User: The target is 4a-hydroxytetrahydrobiopterin dehydratase from an Armatimonadota bacterium.
Target sequence: MMTCLSEDEATTRLQGLPGWRICEEGIRKTYAFRSFREAIEFTQAVAEIAEAYKHVPLIEIRRNEVTITFPPQGGCGISDLDIALATHMDLAQE
Starting nanobody: QVQLQESGGGLVQAGGSLRLSCAASGSDVSGKFMGWYRQAPGKQREFVAISDDESAVYAGSVKGRFTISRDNAKNTVYLQMNSLEPEDTAVYYCNVFLDLELYWGQGTQVTVSA

Predicted structure:
């Protein structure tokens, strides 16, 4: 179900997703929270959504910050699923 | 461009049930990720359920009480809400992820009285 995006498509779509950046490891964003508990609650929401999309990111929790990375995989640098999950994760932080 | 229209909201007493519908027009949504979010007054919009034809995932607060389903022939997704509690009072929004964007309906009000 995964569709690879060109660099131009990915760049265009990420303009609508503040804080998401293209890097060597794929696309990445760090979310900051008021407390460790909030960071954990966000991570739980991420896990639920990732399972629904069958597309699991790399997750790093550093105290009150959560860094989400969607690495290149399946021959894709950036995929439509990366964008879908990034969109839902921004909603989950709200 | 896809358009989503929710219906089926209303006033119900605690313990009751409602079934929400979300009809899509303008594009075929078969196989796409569709879901439900809700927003209570003064709160952030929160995830309720997501489905992709094969599976469904639910927020912990509604698991076991709500069921998402769909009828692809009618281009429609449903949310069956059972054992409703006053805390379920919110505007419920349907969404679909299509063409790299998340599209939303206008929402339908659900009010659960004690």
């Amino acid at each position: 179900m995964m569709t690879c995006l060109s660099e131009d498509e990915a760049t265009t779509r990420l303009q609508g997703l503040p804080g998401w950046r293209i890097c060597e490891e794929g696309i990445r964003k760090t979310y900051a929270f008021r407390s460790f508990r909030e960071a954990i609650e966000f991570t739980q929401a991420v896990a639920e959504i990732a399972e629904a999309y069958k597309h699991v990111p790399l997750i790093e929790i550093r105290r009150n910050e959560v860094t989400i990375t969607f690495p290149p995989q399946g021959g894709c640098g950036i995929s439509d699923l990366d964008i879908a999950l990034a969109t839902h994760m921004d909603l989950a932080q709200e | 461009q896809v358009q989503l229209q929710e219906s089926g909201g209303g006033l119900v007493q605690a313990g009751g049930s409602l079934r929400l519908s979300c009809a899509a027009s303008g594009s075929d949504v078969s196989g796409k990720f569709m879901g439900w979010y809700r927003q209570a007054p003064g709160k952030q919009r929160e995830f309720v359920a997501i489905s992709d034809d094969e599976s469904a995932v639910y927020a912990g607060s509604v698991k076991g009480r709500f069921t998402i389903s769909r009828d692809n022939a009618k281009n429609t997704v449903y949310l069956q809400m059972n054992s409703l509690e006053p805390e379920d009072t919110a505007v419920y929004y349907c969404n679909v992820f299509l063409d790299l964007e998340l599209y939303w309906g206008q929402g339908t009000q659900v009010t659960v009285s004690a």
All structures and binding effects discussed here are computed by models, not measured in experiments. Counting residues sequentially along each chain, what does the mutation Phe33Met do to the starting design?

Model: The predicted effect is strongly negative, so the starting design remains the current lead. Phe33 sits in the binder's CDR1, where its ring packs against the target's Tyr53. With Met33, the model finds no placement it can trust, so no replacement contact can be read. Met is flexible and not aromatic, and in this setting that may make it a poorer partner for Tyr53.

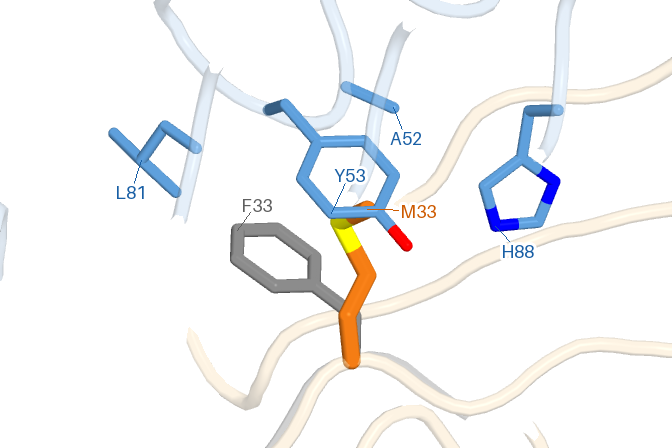
Phe33Met in close-up, laid onto the earlier design's pose, with the old side chain in gray, the new one in orange and target residues, including Tyr53 and Leu81, in blue. Dashes in these pictures mark polar contacts in a single prediction; the text goes by what most predictions agree on, which may be fewer bonds.

User: Round 2 returns to the starting design and changes three CDR2 residues together: Ile50Phe, Val57Leu and Tyr58Asn. How does that rank?

Model: It ranks lower, and the lead stays put. Before the change, the binder's Ile50 packs on the target's Ala52 and Tyr53, Val57 also rests on Ala52, and Tyr58 only grazes Glu48. The triple variant has no reliably modelled position. The larger Leu57 may crowd the spot beside small Ala52, but the three mutations can't be separated here.

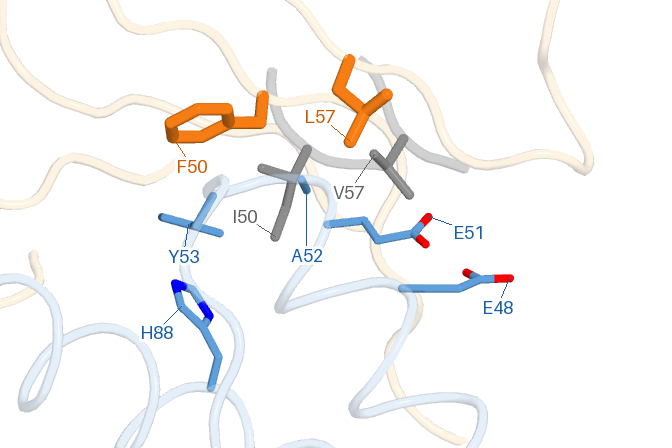
Ile50Phe and Val57Leu, with target residues including Ala52 and Tyr53.

User: What about Leu100Gly, in CDR3, on its own?

Model: This one also ranks lower and is not kept. The binder's Leu100 packs against the target's Leu5, Arg13 and Asp80. Gly100 has no side chain to fill that space, which probably explains the loss, and the model can't place the variant with any certainty.

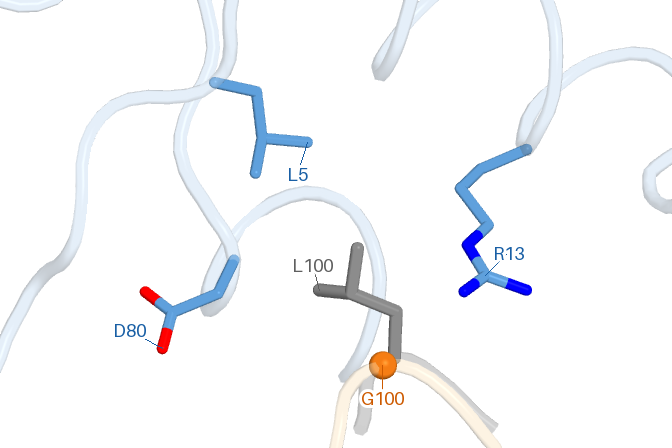
Leu100Gly, laid onto the earlier design's pose, with target residues Leu5, Arg13 and Asp80.

User: And Gly31Ser, in CDR1?

Model: There is essentially no predicted change, so the lead keeps Gly31. Neither the binder's Gly31 nor Ser31 makes a lasting contact with the target. A small polar side chain that touches nothing would be expected to matter little.

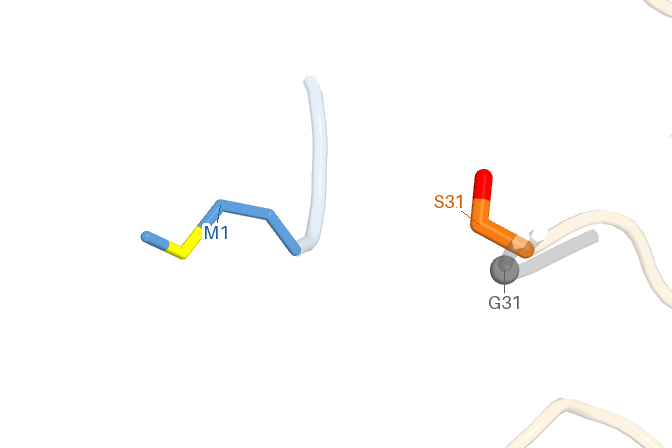
Gly31Ser, with target residue Met1 nearby.

User: Round 5 combines Glu54Asp and Val57Ser in CDR2 with Glu101Gln in CDR3. What happens?

Model: The predicted effect is positive, and all three mutations carry forward as the current lead. That comes despite two losses: the binder's Glu54 had a salt bridge with the target's Lys54, and Glu101 had one with Arg13. Asp54 now has no steady contact, and Gln101 just brushes Arg13.

On the other side of the ledger, Ser57 still packs on Ala52 and adds a hydrogen bond to its backbone. The binder's Phe33 also reaches Leu81, and the backbone of Gly60 hydrogen-bonds to Glu48. These gains may outweigh the lost charge pairs, though no single mutation can take the credit.

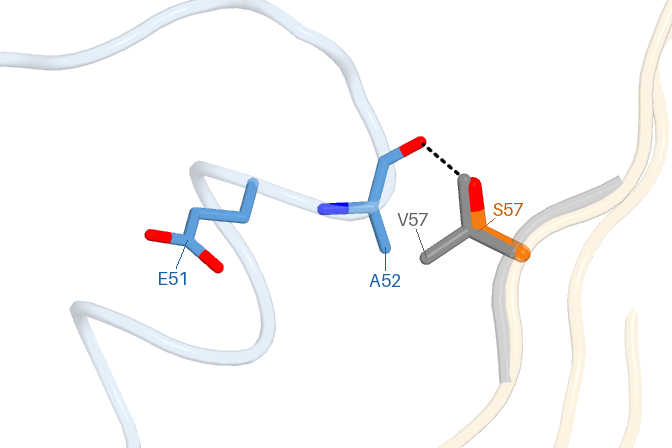
Val57Ser, with the old binder laid onto the new pose and target residues Glu51 and Ala52 shown.

User: From that lead, what do Ser57Val, Phe97Leu and Leu100Gly do together?

Model: They rank far lower, and the lead is unchanged. Ser57Val gives up the side-chain hydrogen bond to the target's Ala52 backbone. In CDR3, the binder's Phe97 had packed on Ile83 and Ala84, and Leu100 on Leu5, Arg13 and Asp80. The model doesn't settle on a pose for the variant. Smaller CDR3 side chains probably leave apolar surface poorly covered, but the shares of blame are unknown.

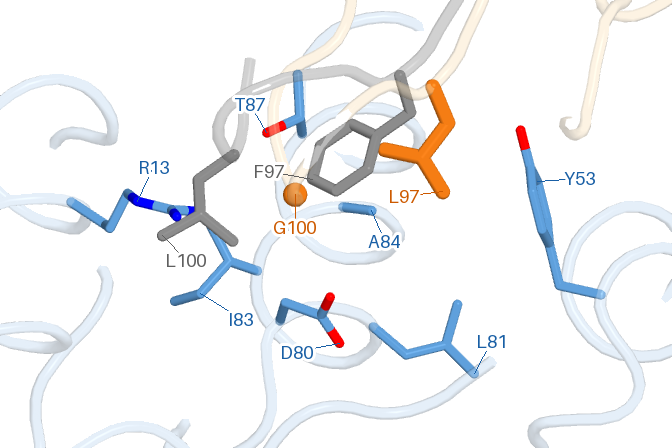
Phe97Leu and Leu100Gly, with target residues including Arg13, Asp80, Ile83 and Ala84.

User: Suppose Ser57 stays, and the mutations are Phe97Leu, Leu100Gly and Gln101Asp, all in CDR3?

Model: The predicted effect is negative again, and nothing is carried forward. The binder's Phe97 and Leu100 lose the same bulk as in the previous round. Asp101 puts a negative charge near the target's Arg13, which Gln101 barely meets. Opposite charges could attract, yet any such benefit is not enough to rescue the combination, whose pose remains uncertain.

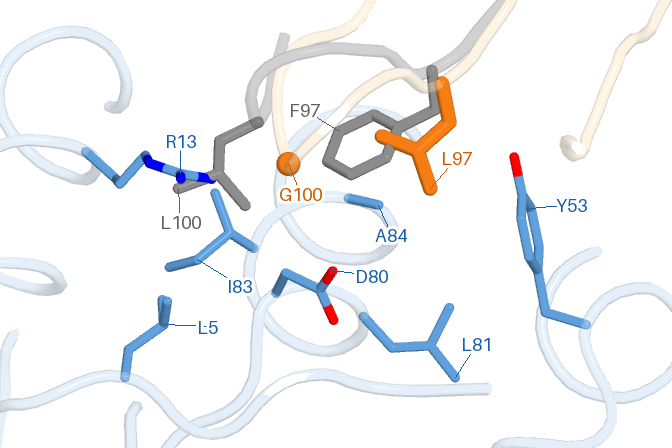
Phe97Leu and Leu100Gly, with target residues including Leu5, Arg13, Ile83 and Ala84.

User: Next come Phe33Gly in CDR1, Ile50Val in CDR2 and Phe97His in CDR3. Where does this variant rank?

Model: Far lower than the current lead, which stands. The binder's Phe33 packs on the target's Tyr53 and Leu81, Ile50 on Ala52 and Tyr53, and Phe97 on Ile83 and Ala84. All three replacements are smaller, and His97 is also more polar. The likely cost is lost apolar packing, although the model offers no dependable pose in which to check it.

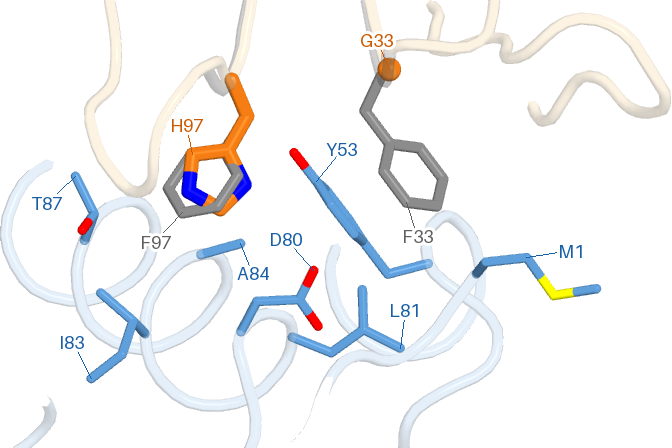
Phe33Gly and Phe97His, laid onto the earlier design's pose, with target residues including Tyr53, Leu81 and Ile83.

User: Round 9 is gentler on paper: Ser55Thr and Ser57Val in CDR2, plus Phe97Tyr in CDR3. Does it hold up?

Model: No, the predicted effect is strongly negative and the lead is retained. In the lead, the binder's Ser55 hydrogen-bonds to the target's Lys54, Ser57 bonds to the backbone of Ala52, and Phe97 packs on Ile83 and Ala84. Tyr97 keeps the ring but adds a polar hydroxyl, which may suit that apolar patch less well. With no trustworthy pose and three changes at once, the cause stays open.

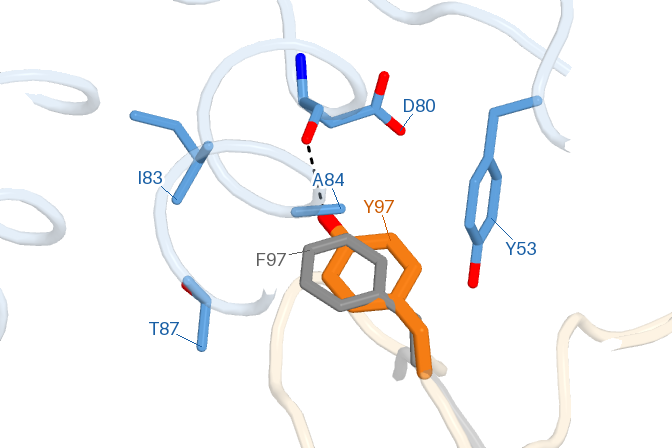
Phe97Tyr, with target residues including Asp80, Ile83 and Ala84.

User: What if Ser57Val is joined by Phe97His and Leu100Arg?

Model: That ranks far lower, leaving the lead as it is. Besides the Ser57 hydrogen bond, the mutations replace two apolar CDR3 residues of the binder: Phe97, against the target's Ile83 and Ala84, and Leu100, against Leu5, Arg13 and Asp80. Arg100 would bring a positive charge close to Arg13, where repulsion is plausible, even with Asp80 nearby. The variant's actual position is unresolved.

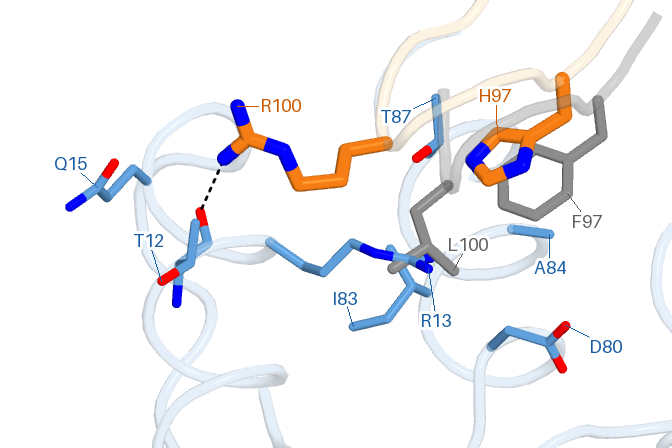
Phe97His and Leu100Arg, with target residues including Arg13, Asp80 and Ile83.

User: And Tyr58Asn in CDR2 with Phe97His and Asp99Ser in CDR3?

Model: The predicted effect is strongly negative, and none of these is kept. The binder's Tyr58 scarcely meets the target's Glu48, while Phe97 packs on Ile83 and Ala84. Asp99 contacts Arg13 through its own backbone, so changing its side chain doesn't directly remove the bonding group. Swapping Phe97 for a smaller, more polar His is a likelier source of trouble, but the model gives no clear pose and the mutations aren't isolated.

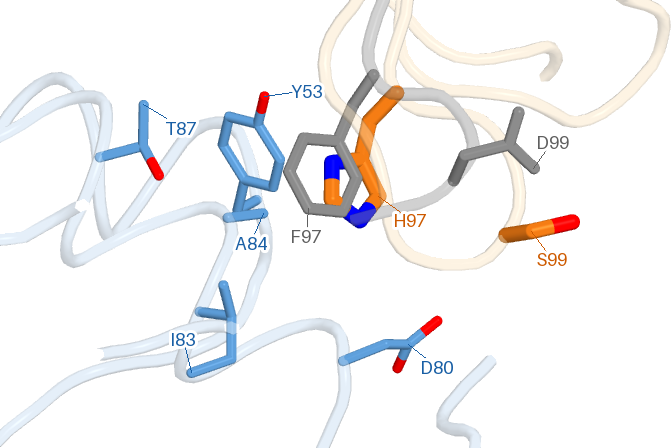
Phe97His and Asp99Ser, with target residues including Tyr53, Ile83 and Ala84.

User: Round 12 changes only Tyr58, this time to Val. What does Tyr58Val do?

Model: It ranks higher, so Val58 joins the current lead. Tyr58's slight touch on the target's Glu48 disappears, and Val58 makes no steady contact of its own. Elsewhere, the binder's framework residue Phe47 now packs on Ile49. That apolar contact may help, but the contacts don't fully explain the gain.

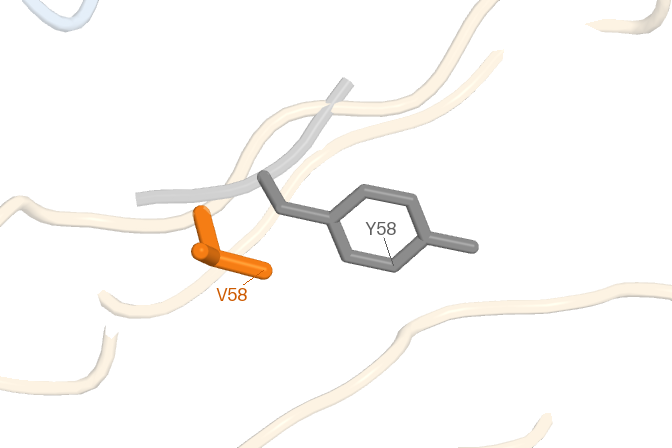
Tyr58Val, with no target residue close enough to be drawn.

User: With Val58 in place, how do Phe33Met in CDR1 and Ile50Tyr and Ala59Ser in CDR2 fare together?

Model: The predicted effect is positive, and all three are carried forward. Met33 keeps the target's Tyr53 and Leu81 and adds Ala84. Tyr50 packs on Ala52 and Tyr53, as Ile50 did, while Ser59 brushes Glu48 just as Ala59 had. The binder's Gln44, in the framework, also gains a hydrogen bond to the backbone of Gln93.

Met33 ranked far lower alone in the starting design, so its effect appears to depend on its surroundings. Tyr50 may supply an aromatic ring near Tyr53 that Met33 lacks, but this round can't prove that pairing.

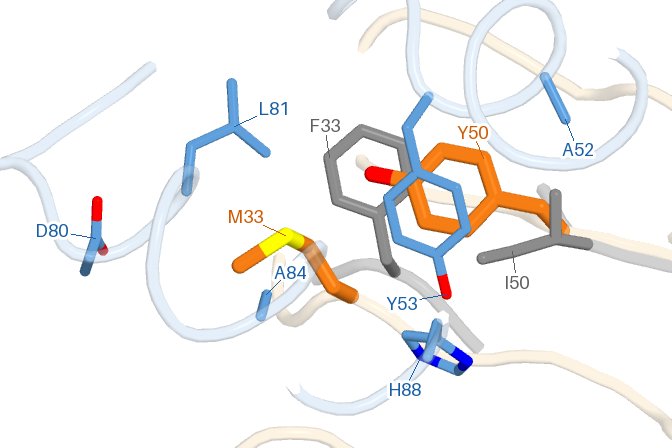
Phe33Met and Ile50Tyr, with target residues including Ala52, Tyr53, Leu81 and Ala84.

User: What does Ser57Gly do to this lead?

Model: It ranks far lower, and Ser57 stays. In the current lead, the binder's Ser57 packs on the target's Ala52. Gly57 has no side chain to do so and may also loosen the CDR2 loop. The model can't say with assurance where the variant sits.

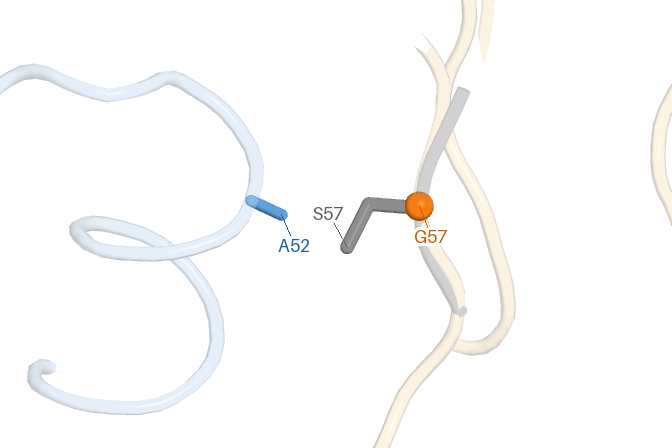
Ser57Gly, laid onto the earlier design's pose, with target residue Ala52.

User: And Ser59Ala, which reverses one of the recent mutations?

Model: The ranking is practically level, so the lead keeps Ser59. Either residue only skims the target's Glu48, though the binder's Phe47 now packs on Glu48 too. Since Ser59 can be undone at almost no predicted cost, the gain in round 13 probably owes little to it.

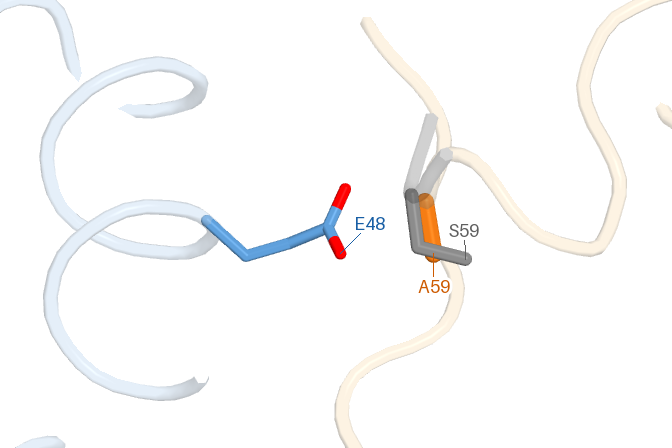
Ser59Ala, with target residue Glu48.

User: Next, Met33Ile is combined with Tyr50Ile and Ser55Tyr. What is the result?

Model: The predicted effect is strongly negative, and the lead is unchanged. This time there are clear new contacts. The binder's Tyr55 hydrogen-bonds to the target's Glu48 and packs on Glu51 and Ala52, Ile50 adds Ile49, and Asp52 forms a salt bridge with Lys54.

But the whole pose shifts. Ile33 no longer reaches Leu81 and Ala84, the framework's Arg45 loses its salt bridge with Glu94, and Ser57 leaves Ala52. A bulky Tyr55 may push the binder out of its better position, though the three mutations remain tangled together.

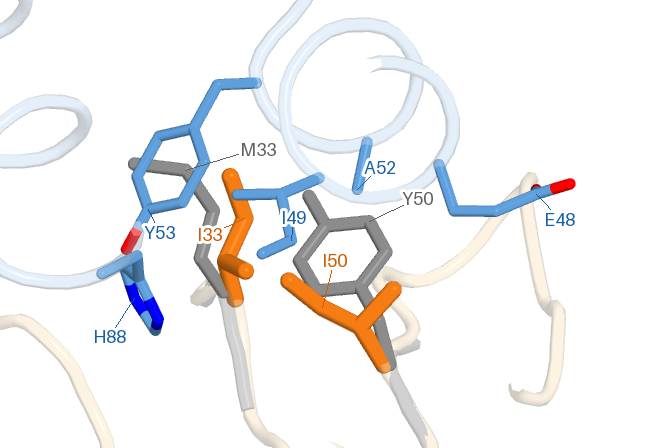
Met33Ile and Tyr50Ile, with the old binder laid onto the new pose and target residues including Ile49, Ala52 and Tyr53.

User: How about Tyr50Leu and Ser59Asp in CDR2 with Leu100Met in CDR3?

Model: This ranks far lower and is set aside. Met100 keeps the target's Leu5, Arg13 and Asp80 and adds Ile83, but the binder's backbone hydrogen bond to Arg13 at this position goes. Leu50 trades Tyr53 for Ile49 and His88, Met33 loses Ala84, and Gln44 loses its bond to the Gln93 backbone. Asp59 also brings a negative charge near Glu48, an arrangement likely to be unfavorable. Which change costs most isn't clear.

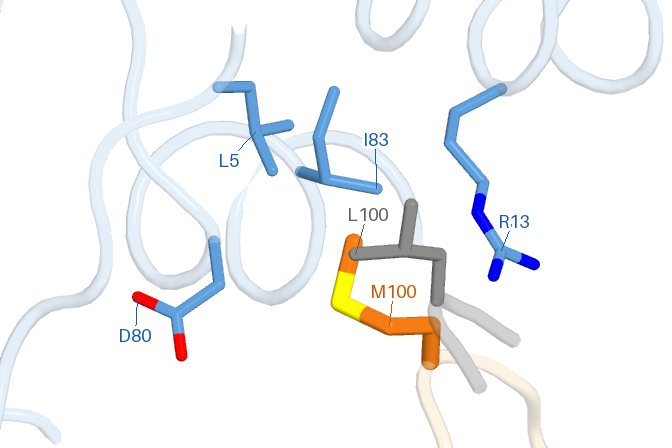
Leu100Met, with target residues Leu5, Arg13, Asp80 and Ile83.

User: And Met33Gly, Tyr50Ser and Ser59Lys?

Model: The predicted effect is strongly negative, so the lead holds. The binder's Met33 covers the target's Tyr53, Leu81 and Ala84, and Tyr50 covers Ala52 and Tyr53. Gly33 and Ser50 are too small to fill the same space, the probable weakness here. Lys59 could in principle attract Glu48, but it doesn't save the combination, and the model reaches no firm pose.

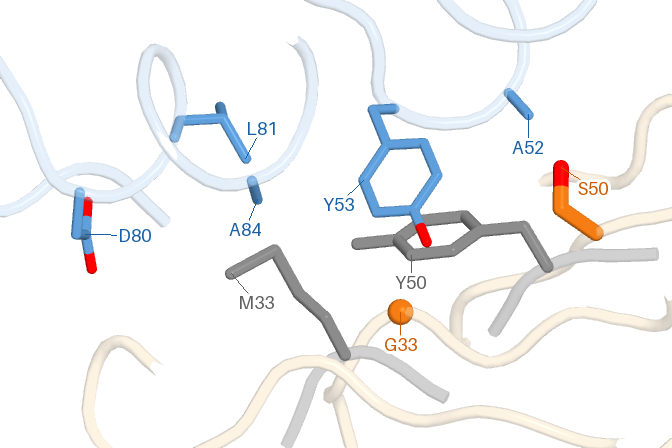
Met33Gly and Tyr50Ser, with target residues including Ala52, Tyr53, Leu81 and Ala84.

User: What does Ser55Lys do by itself?

Model: It ranks lower, and Ser55 is kept. Ser55 barely meets the target's Lys54, whereas Lys55 packs on both Tyr53 and Lys54. Two positive charges side by side probably repel. Ser57 regains its hydrogen bond to the Ala52 backbone, but the binder's Tyr37 loses its packing on Leu91 and Gln44 its bond to the Gln93 backbone.

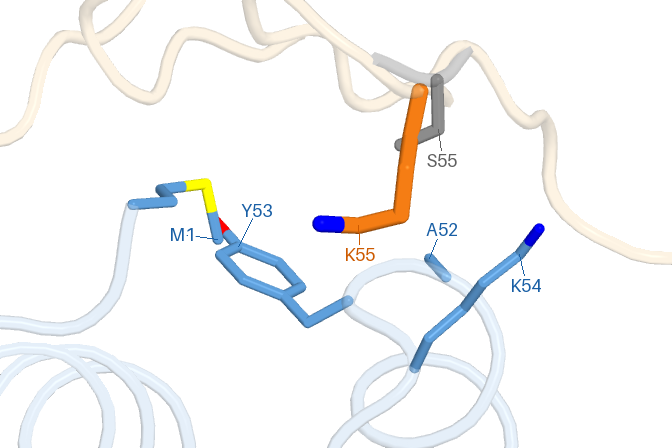
Ser55Lys, with target residues including Ala52, Tyr53 and Lys54.

User: Which design is best overall, and what does this target want from a binder?

Model: The best is the lead from round 13, predicted to rank far higher than the start. It carries Phe33Met, Ile50Tyr, Glu54Asp, Val57Ser, Tyr58Val, Ala59Ser and Glu101Gln.
Final sequence: QVQLQESGGGLVQAGGSLRLSCAASGSDVSGKMMGWYRQAPGKQREFVAYSDDDSASVSGSVKGRFTISRDNAKNTVYLQMNSLEPEDTAVYYCNVFLDLQLYWGQGTQVTVSA

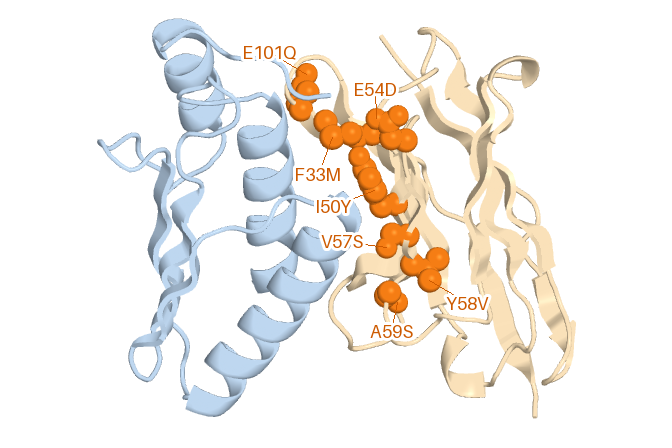
The whole final complex, with the target in pale blue, the binder in pale orange and the side chains that differ from the start as orange spheres.

The predictions favor apolar or aromatic side chains across the target's helices. Binder position 33 should cover Tyr53, Leu81 and Ala84. Met does this alongside Tyr50, but Phe was better in the starting design. Tyr50 suits Ala52 and Tyr53. Phe97 is best left alone: Leu, His and Tyr all appeared only in lower-ranking combinations. Leu100 fills the space by Leu5, Arg13 and Asp80, and Gly there ranks lower even alone.

Position 57 favors a small side chain, Ser, against Ala52. Gly is clearly worse, and returning to Val featured only in failing combinations. At the edge, the framework's Tyr37 meets His88 and Leu91, while Gln44 and Arg45 hold the chain end around Glu94 through hydrogen bonds and a salt bridge.

The predictions also advise against Lys at position 55, beside Lys54, and more tentatively against a bulky Tyr there. Extra charge is no reliable fix, since the lead improved even as two salt bridges vanished. Positions 31 and 59 tolerate small swaps, so effort is better spent on the residues that pack.